The target is a heavy metal transport/detoxification protein from Comamonadaceae. Its binding site spans two helical stretches and the loops beside them.

Target sequence: MNQIFTVEGMTCGHCEKAVTQALLAVDSQAKITIDRLHNTVQVESEKPRDALAQAIAEEGYRVTV

Starting minibinder, 87 residues: NLERFSEEEVFEMFAEAIRILAERGSPSAAVEEMKRAVRRIAAAGMLEPAYGEHVLRLLDRFRPLSVEEASRKLELVLRRVVRLAFN

Computed backbone of the complex, before any changes:
Amino acid sequence: MNQIFTVEGMTCGHCEKAVTQALLAVDSQAKITIDRLHNTVQVESEKPRDALAQAIAEEGYRVTV
Amino acid sequence: NLERFSEEEVFEMFAEAIRILAERGSPSAAVEEMKRAVRRIAAAGMLEPAYGEHVLRLLDRFRPLSVEEASRKLELVLRRVVRLAFN
């Protein structure tokens, strides 16, 4: 299942890695693609959308669903 | 060029913040100690500057917190910073 989030504040490589690692903690099998230019995080996962969004938000980034 | 910390040294810096929380029950004091650690790690060049500043702002937003909630948030920051600095 492919889920797309709008995520603001990812201004660096470590920022992207932090978001990626947070999502992998929710679903270790997730496939994650981040596009900082368009503020998008694409996640292929069967986990609930709310859980994925909360993981990103806990890292301190604004998530618009 | 800058003196870098070992993984053990970084873990010990974060452990001090967690110990303050456990012994004193003060989320505010623990957060300030964690911020000190993040500043030192970033100054050593182990974190990208933008990420270091982001984490400092995130830590400032942890207030007010229960001791239990503060423990979970500080452990999350510890795991993330160690992973980024050494992986």

At the start, binder Glu48, Ala50, Tyr51 and Leu84 gather around the target segment from Cys12 to Ala18. Binder His54 and Arg61 meet the target segment from Glu59 to Tyr61, while binder Arg80 and Arg83 reach target Gln21.

All structures and outcomes here come from computation, with nothing measured in an assay. Each step applies one or more mutations to the template, meaning the best binder so far.

## Step 1: E32D

Is E32D expected to increase the binder's affinity for the target?

Result: Yes, a large increase is expected, and E32D joins the template. Binder position 32, in helix 2, makes no lasting target contact with either side chain. Elsewhere, binder Leu58 now meets target Gly60, and binder Lys73 and Leu76 engage target Glu58. The shorter acid may act indirectly, but the contacts do not show how.

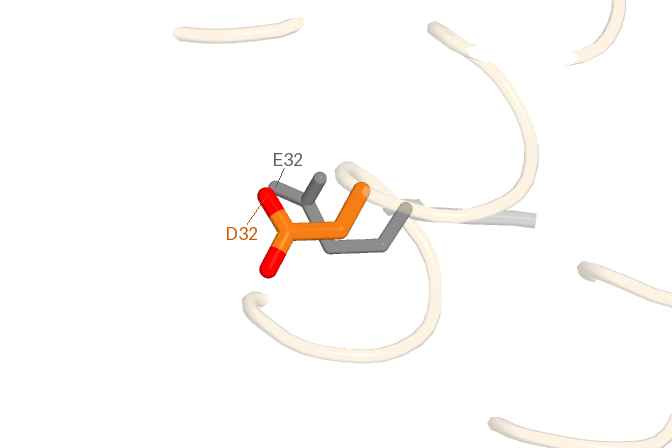
E32D, with no target residue near enough to draw; close-ups show old side chains in gray, new ones in orange and target residues in blue. Each close-up shows one of several predicted models, with close polar atoms joined by dashes; the description keeps to bonds found in a majority of the models.

## Step 2: R80K

Can I order R80K without worrying about losing binding?

Result: No, predicted binding drops sharply. Binder Arg80, in helix 4, lies against target Ala18, hydrogen-bonds to Gln21 and forms a salt bridge with Glu59. Lysine keeps only the Glu59 interactions, and binder Arg72 and Leu76 lose target Glu58. Positive charge alone seems insufficient without arginine's reach and broad tip.

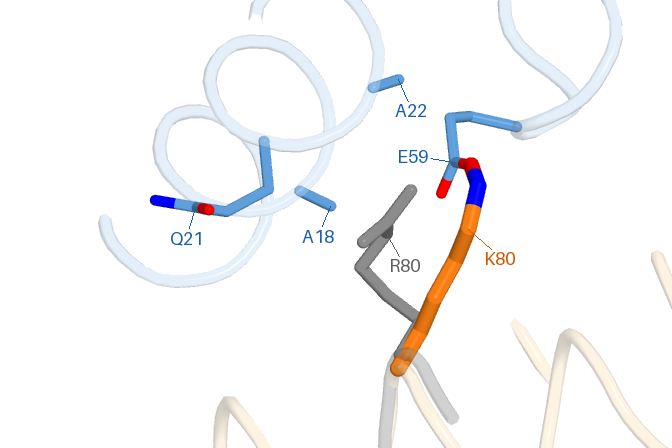
R80K beside target Ala18, Gln21, Ala22 and Glu59.

## Step 3: H54R

Does H54R give tighter, looser or the same binding?

Result: Much looser, by prediction. Binder His54, in helix 3, hydrogen-bonds to the backbone of target Glu59 and rests against Gly60 and Tyr61. With arginine, the binder cannot be placed reliably. A long, charged chain may fit poorly where the compact ring sits.

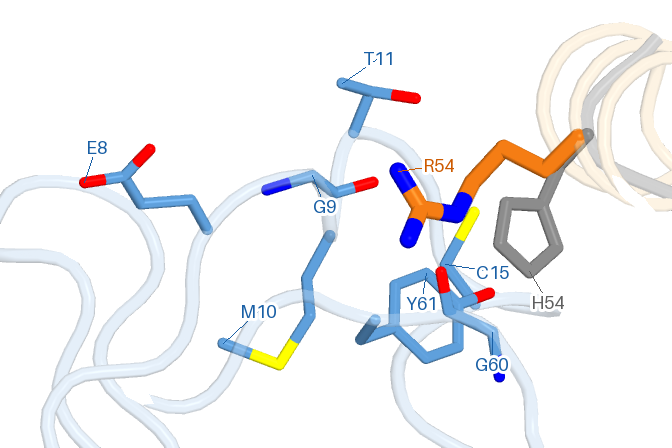
H54R overlaid on the template's pose, near target Met10, Cys15, Gly60 and Tyr61.

## Step 4: M46H/H54W

Is M46H/H54W expected to raise affinity?

Result: No; a large decrease is expected, with no dependable bound structure. The binder's loop residue Met46 only grazes target His14, whereas binder His54 is closely engaged. Crowding by tryptophan is plausible, though this pair cannot separate the two effects.

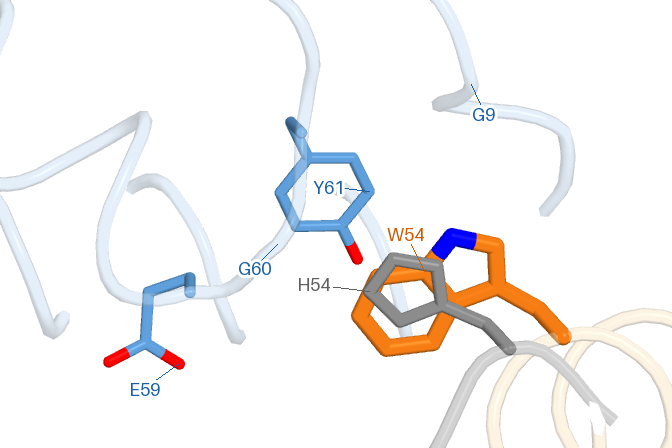
H54W beside target Gly9, Glu59, Gly60 and Tyr61.

## Step 5: M46H/R61L

Can I order M46H/R61L without sacrificing binding?

Result: Yes, predicted binding holds steady, though the template stays unchanged. Binder His46 skims target His14 as methionine does. In helix 3, binder Leu61 gives up arginine's hydrogen bond to the backbone of target Gly60, and binder Arg80 loses its bond to target Gln21. These bonds may be dispensable, or offset by new packing against target Ala18 and Ala22.

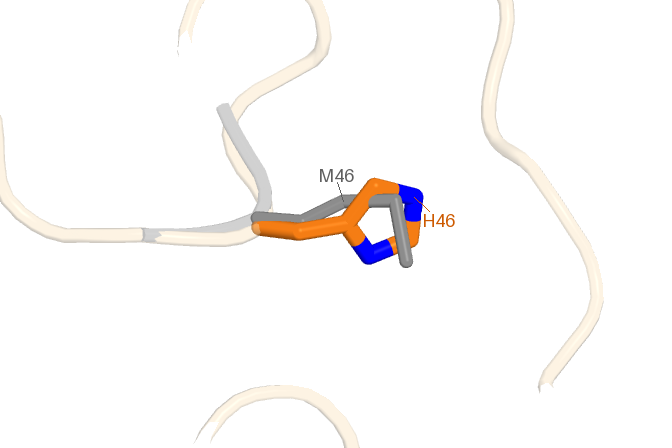
M46H, with no target residue close enough to show.

## Step 6: E48L

What is the verdict on E48L: tighter, looser or the same?

Result: Far looser in the model. The binder's loop residue Glu48 hydrogen-bonds to the backbone of target Gly13 and His14. Leucine preserves the packing and the bond made by its own backbone, but its side chain cannot accept hydrogen bonds. The carboxylate probably matters because it satisfies exposed amides at the start of the target helix.

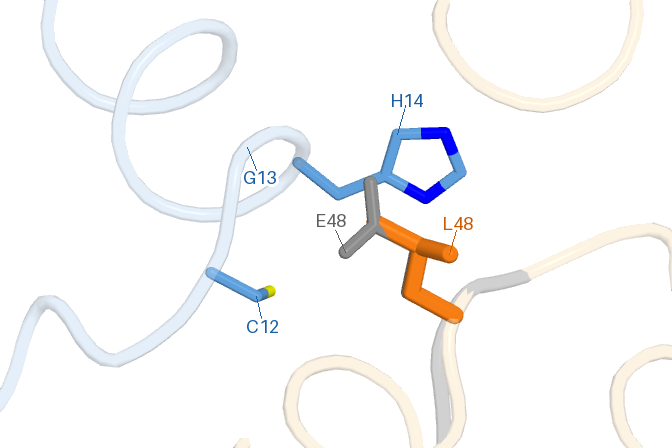
E48L against target Cys12, Gly13 and His14.

## Step 7: A50E/L84A

Should A50E/L84A increase affinity?

Result: No; a steep decrease is expected. Binder Ala50, in helix 3, touches target Cys12, and glutamate extends to Thr11 as well. In helix 4, binder Ala84 loses leucine's contact with target Lys17 and meets His14 instead. Either a charge in close quarters or the loss of hydrophobic bulk could be responsible.

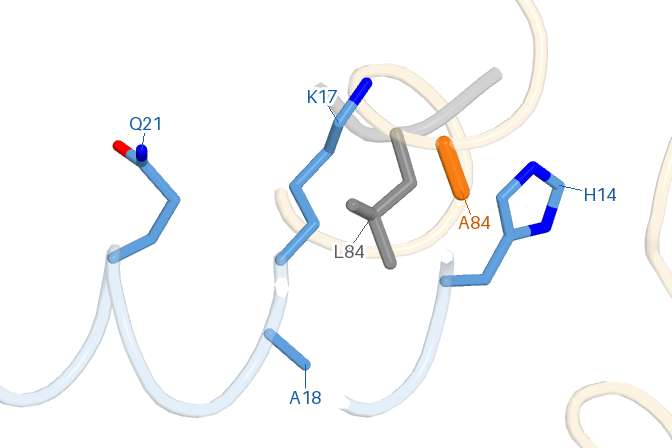
L84A near target His14, Lys17, Ala18 and Gln21.

## Step 8: R80M

Can I order R80M and expect to keep binding?

Result: No, computed binding falls heavily. Binder Met80 still touches target Glu59, but forms no salt bridge and loses Ala18 and Gln21. A long nonpolar chain appears unable to replace arginine between these polar partners.

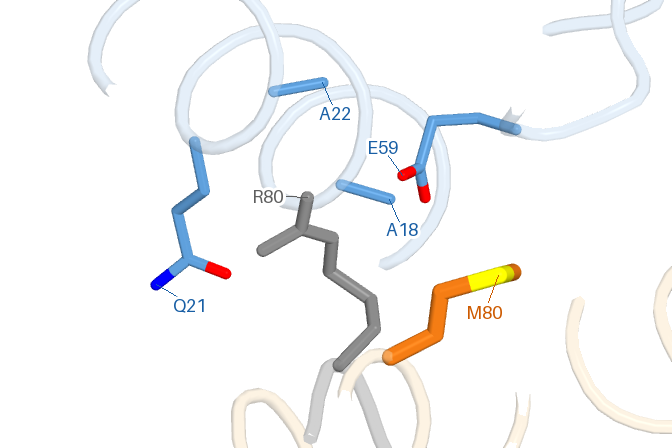
R80M with target Ala18, Gln21, Ala22 and Glu59.

## Step 9: A50W/L76N

Is binding tighter, looser or the same with A50W/L76N?

Result: Much looser binding is predicted, and the binder's placement becomes uncertain. Tryptophan may overfill the space between binder position 50 and target Cys12. Asparagine could also disturb the packing of binder Leu76, in helix 4, against target Glu58. Neither effect is isolated.

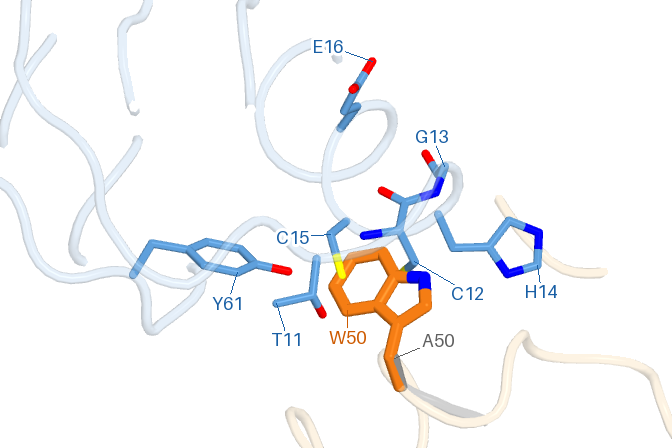
A50W overlaid on the template's pose, near target Thr11, Cys12, Cys15 and Tyr61.

## Step 10: A50K

Is A50K expected to improve affinity?

Result: No; a large loss is expected, with no trustworthy bound arrangement. Here binder Ala50 changes alone. Its methyl group fits against target Cys12, where lysine's length or charge is probably hard to accommodate. This agrees with the paired variants carrying glutamate or tryptophan there.

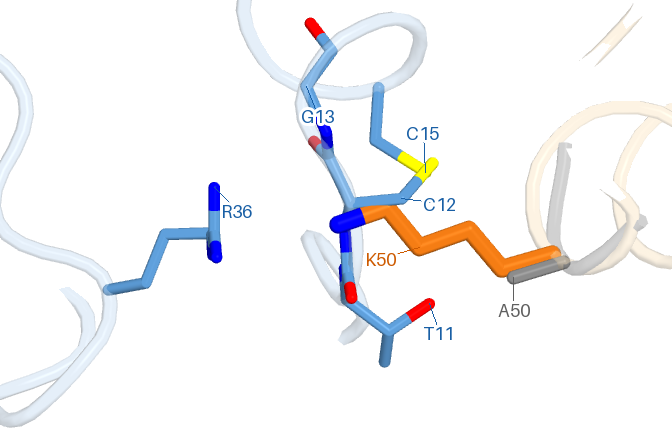
A50K overlaid on the template's pose, near target Thr11, Cys12, Cys15 and Arg36.

## Step 11: R80V

Can I order R80V without risking binding?

Result: No, modelled binding drops greatly, and the complex is poorly defined. Short, branched valine presumably cannot span target Ala18, Gln21 and Glu59 as binder Arg80 does. It is also generally less favorable in a helix.

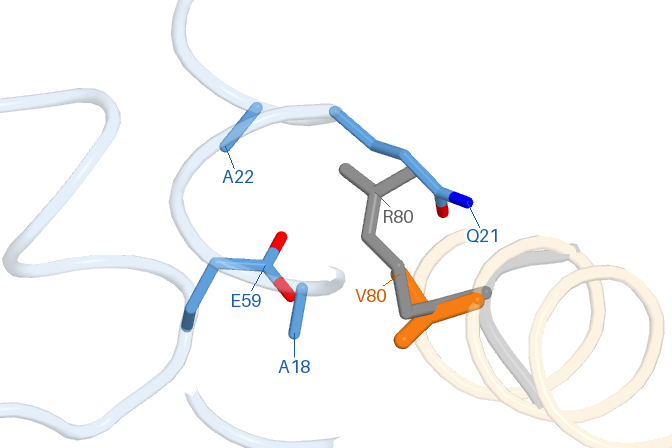
R80V overlaid on the template's pose, beside target Ala18, Gln21, Ala22 and Glu59.

## Step 12: E48S/L84Y

Tighter, looser or the same for E48S/L84Y?

Result: Far looser, as computed, with no reliable placement. Serine may be too short to reproduce the bonds from binder Glu48 to target Gly13 and His14. Tyrosine may be too bulky where binder Leu84 meets target Lys17. Their separate contributions are unknown.

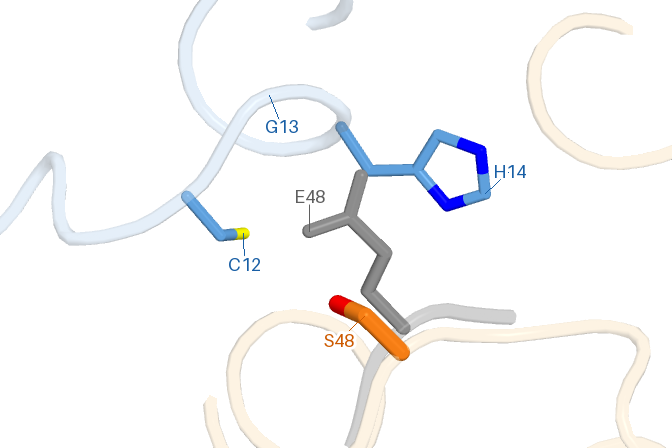
E48S overlaid on the template's pose, against target Cys12, Gly13 and His14.

## Step 13: R80N

Is higher affinity expected from R80N?

Result: No; a decrease is expected, though smaller than with lysine, methionine or valine. Binder Asn80 hydrogen-bonds to target Glu59 but loses the salt bridge and the contacts with Ala18 and Gln21. Arginine's wider span again seems important. The contacts do not explain why asparagine fares better than lysine.

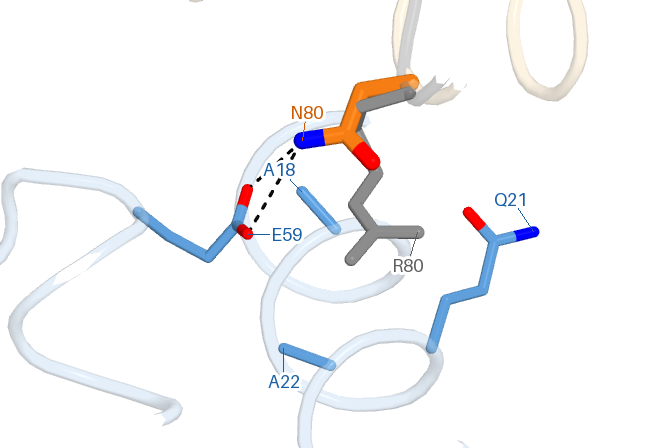
R80N near target Ala18, Gln21, Ala22 and Glu59.

## Step 14: I18L

Can I order I18L without worrying about binding?

Result: Yes, binding is predicted to stay about level. Neither side chain at binder position 18, in helix 1, holds a target contact, and both are similarly hydrophobic. Binder Arg80 picks up target Ala22 without evident benefit. The template keeps isoleucine.

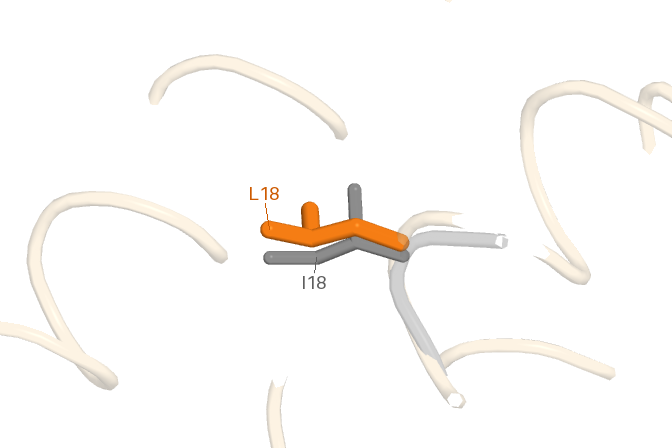
I18L, with no target residue within drawing range.

## Step 15: K73R

What is the verdict on K73R: tighter, looser or the same?

Result: Tighter, by prediction, and K73R enters the template. In helix 4, binder Lys73 forms a salt bridge with target Glu58; arginine instead lies against that residue and hydrogen-bonds to its backbone. This grip may suit the end of the target helix better. Meanwhile, binder Leu58 gains target Glu59, binder Leu76 leaves target Glu58, and binder Arg80 loses its hydrogen bond to target Gln21.

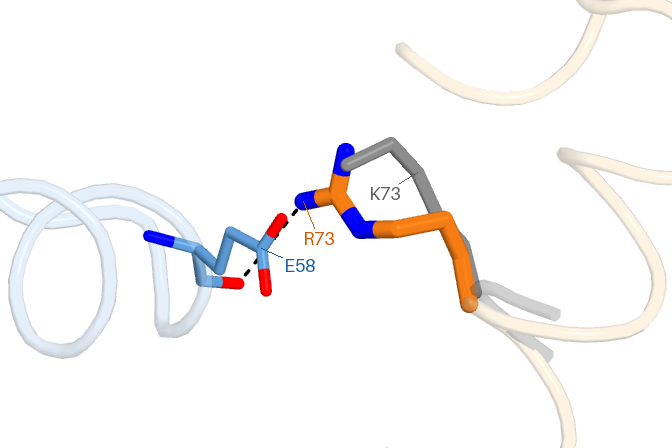
K73R beside target Glu58.

## Step 16: F14L/R83S

Is F14L/R83S expected to increase affinity?

Result: Yes, an increase is expected, and both mutations are carried forward. Binder position 14, in helix 1, has no persistent target contact before or after. Binder Ser83, in helix 4, keeps a hydrogen bond to target Gln21 while shedding arginine's packing. A small polar residue seems sufficient there, but the contacts neither explain the gain nor assign it to one mutation.

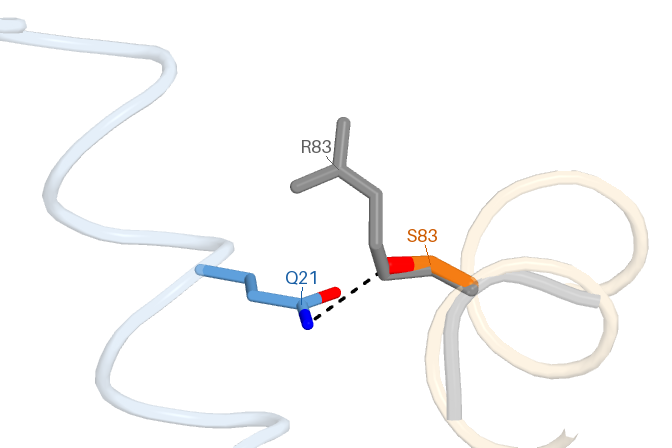
R83S beside target Gln21.

## Step 17: L47D/L84E

Can I order L47D/L84E and expect binding to hold?

Result: No, predicted binding falls steeply, leaving no credible bound structure. The binder's loop residue Leu47 only brushes target His14, while binder Leu84 rests on target His14 and Lys17. Replacing both with acids may spoil hydrophobic packing or distort the loop, and either mutation could dominate.

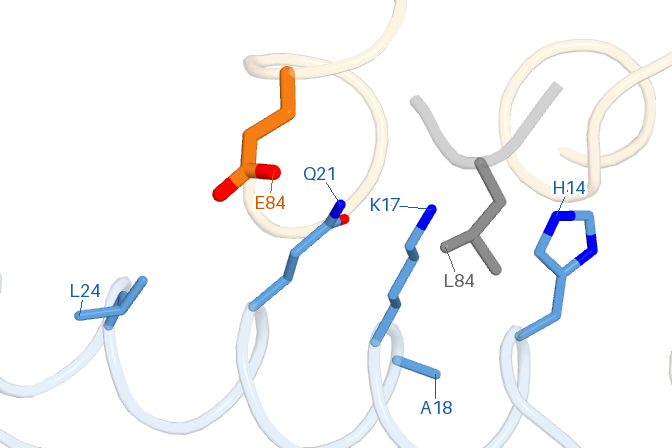
L84E overlaid on the template's pose, near target His14, Lys17, Ala18 and Gln21.

## Step 18: L84S

Does L84S leave binding tighter, looser or the same?

Result: Much looser in the prediction. Binder Ser84 still touches target His14 and adds hydrogen bonds to it, but loses Lys17. The new bonds apparently cannot replace leucine's nonpolar surface. A need for a well-fitting hydrophobic residue is also consistent with the pairs containing alanine, tyrosine or glutamate here.

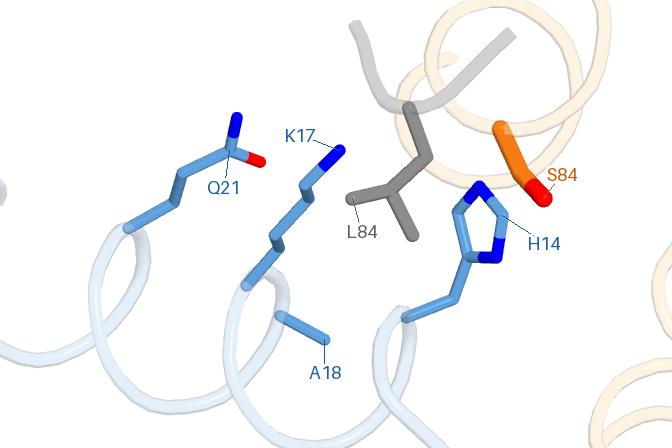
L84S with target His14, Lys17, Ala18 and Gln21.

## Step 19: R73F

Should R73F raise affinity?

Result: No; a large decrease is expected, and the binder has no well-defined position. Phenylalanine cannot donate the side-chain hydrogen bond that binder Arg73 makes to the backbone of target Glu58. Removing a positive charge beside this acidic patch probably hurts too.

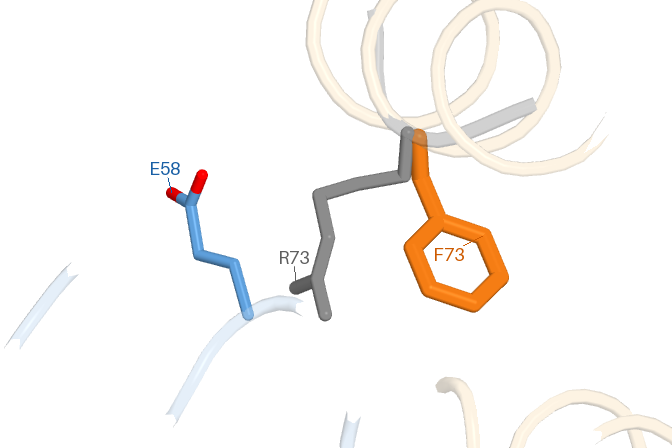
R73F overlaid on the template's pose, beside target Glu58.

## What the predictions favor

The best design is F14L/E32D/K73R/R83S, with a confidently modelled interface and much better predicted binding than the start.

Final sequence: NLERFSEEEVFEMLAEAIRILAERGSPSAAVDEMKRAVRRIAAAGMLEPAYGEHVLRLLDRFRPLSVEEASRRLELVLRRVVSLAFN

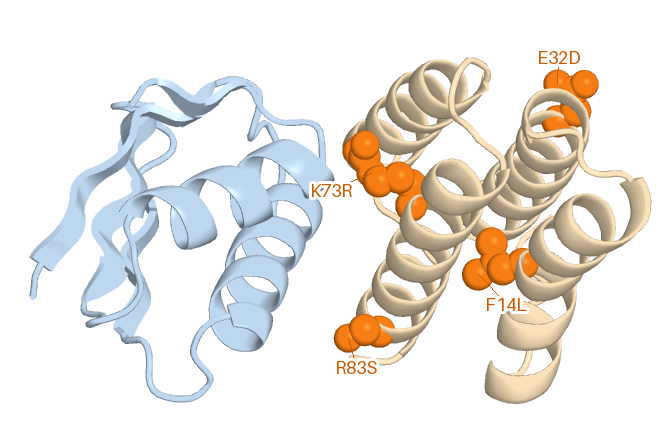
The final complex, with the target in pale blue, the binder in pale orange and side chains that differ from the start as orange spheres.

Around target Cys12 to Lys17, the predictions favor binder Glu48 to accept backbone hydrogen bonds, a small Ala50 and a hydrophobic Leu84. Binder Tyr51 also packs here, though no step varies it. Against target Glu59 to Tyr61, they favor the compact, hydrogen-bonding ring of binder His54, with binder Leu58 alongside.

At the target's acidic pair, arginine is preferred. Binder Arg73 bonds to the backbone of target Glu58, while binder Arg72 supplies a salt bridge. Binder Arg80 links target Glu59 to Ala18, Gln21 and Ala22. Serine appears sufficient at binder position 83, and Asp32 is favored despite lying away from the interface.

The predictions argue against long or bulky replacements at binder positions 50 and 54, nonpolar ones at 48 and 73, a small polar residue at 84, and every substitute tried for Arg80.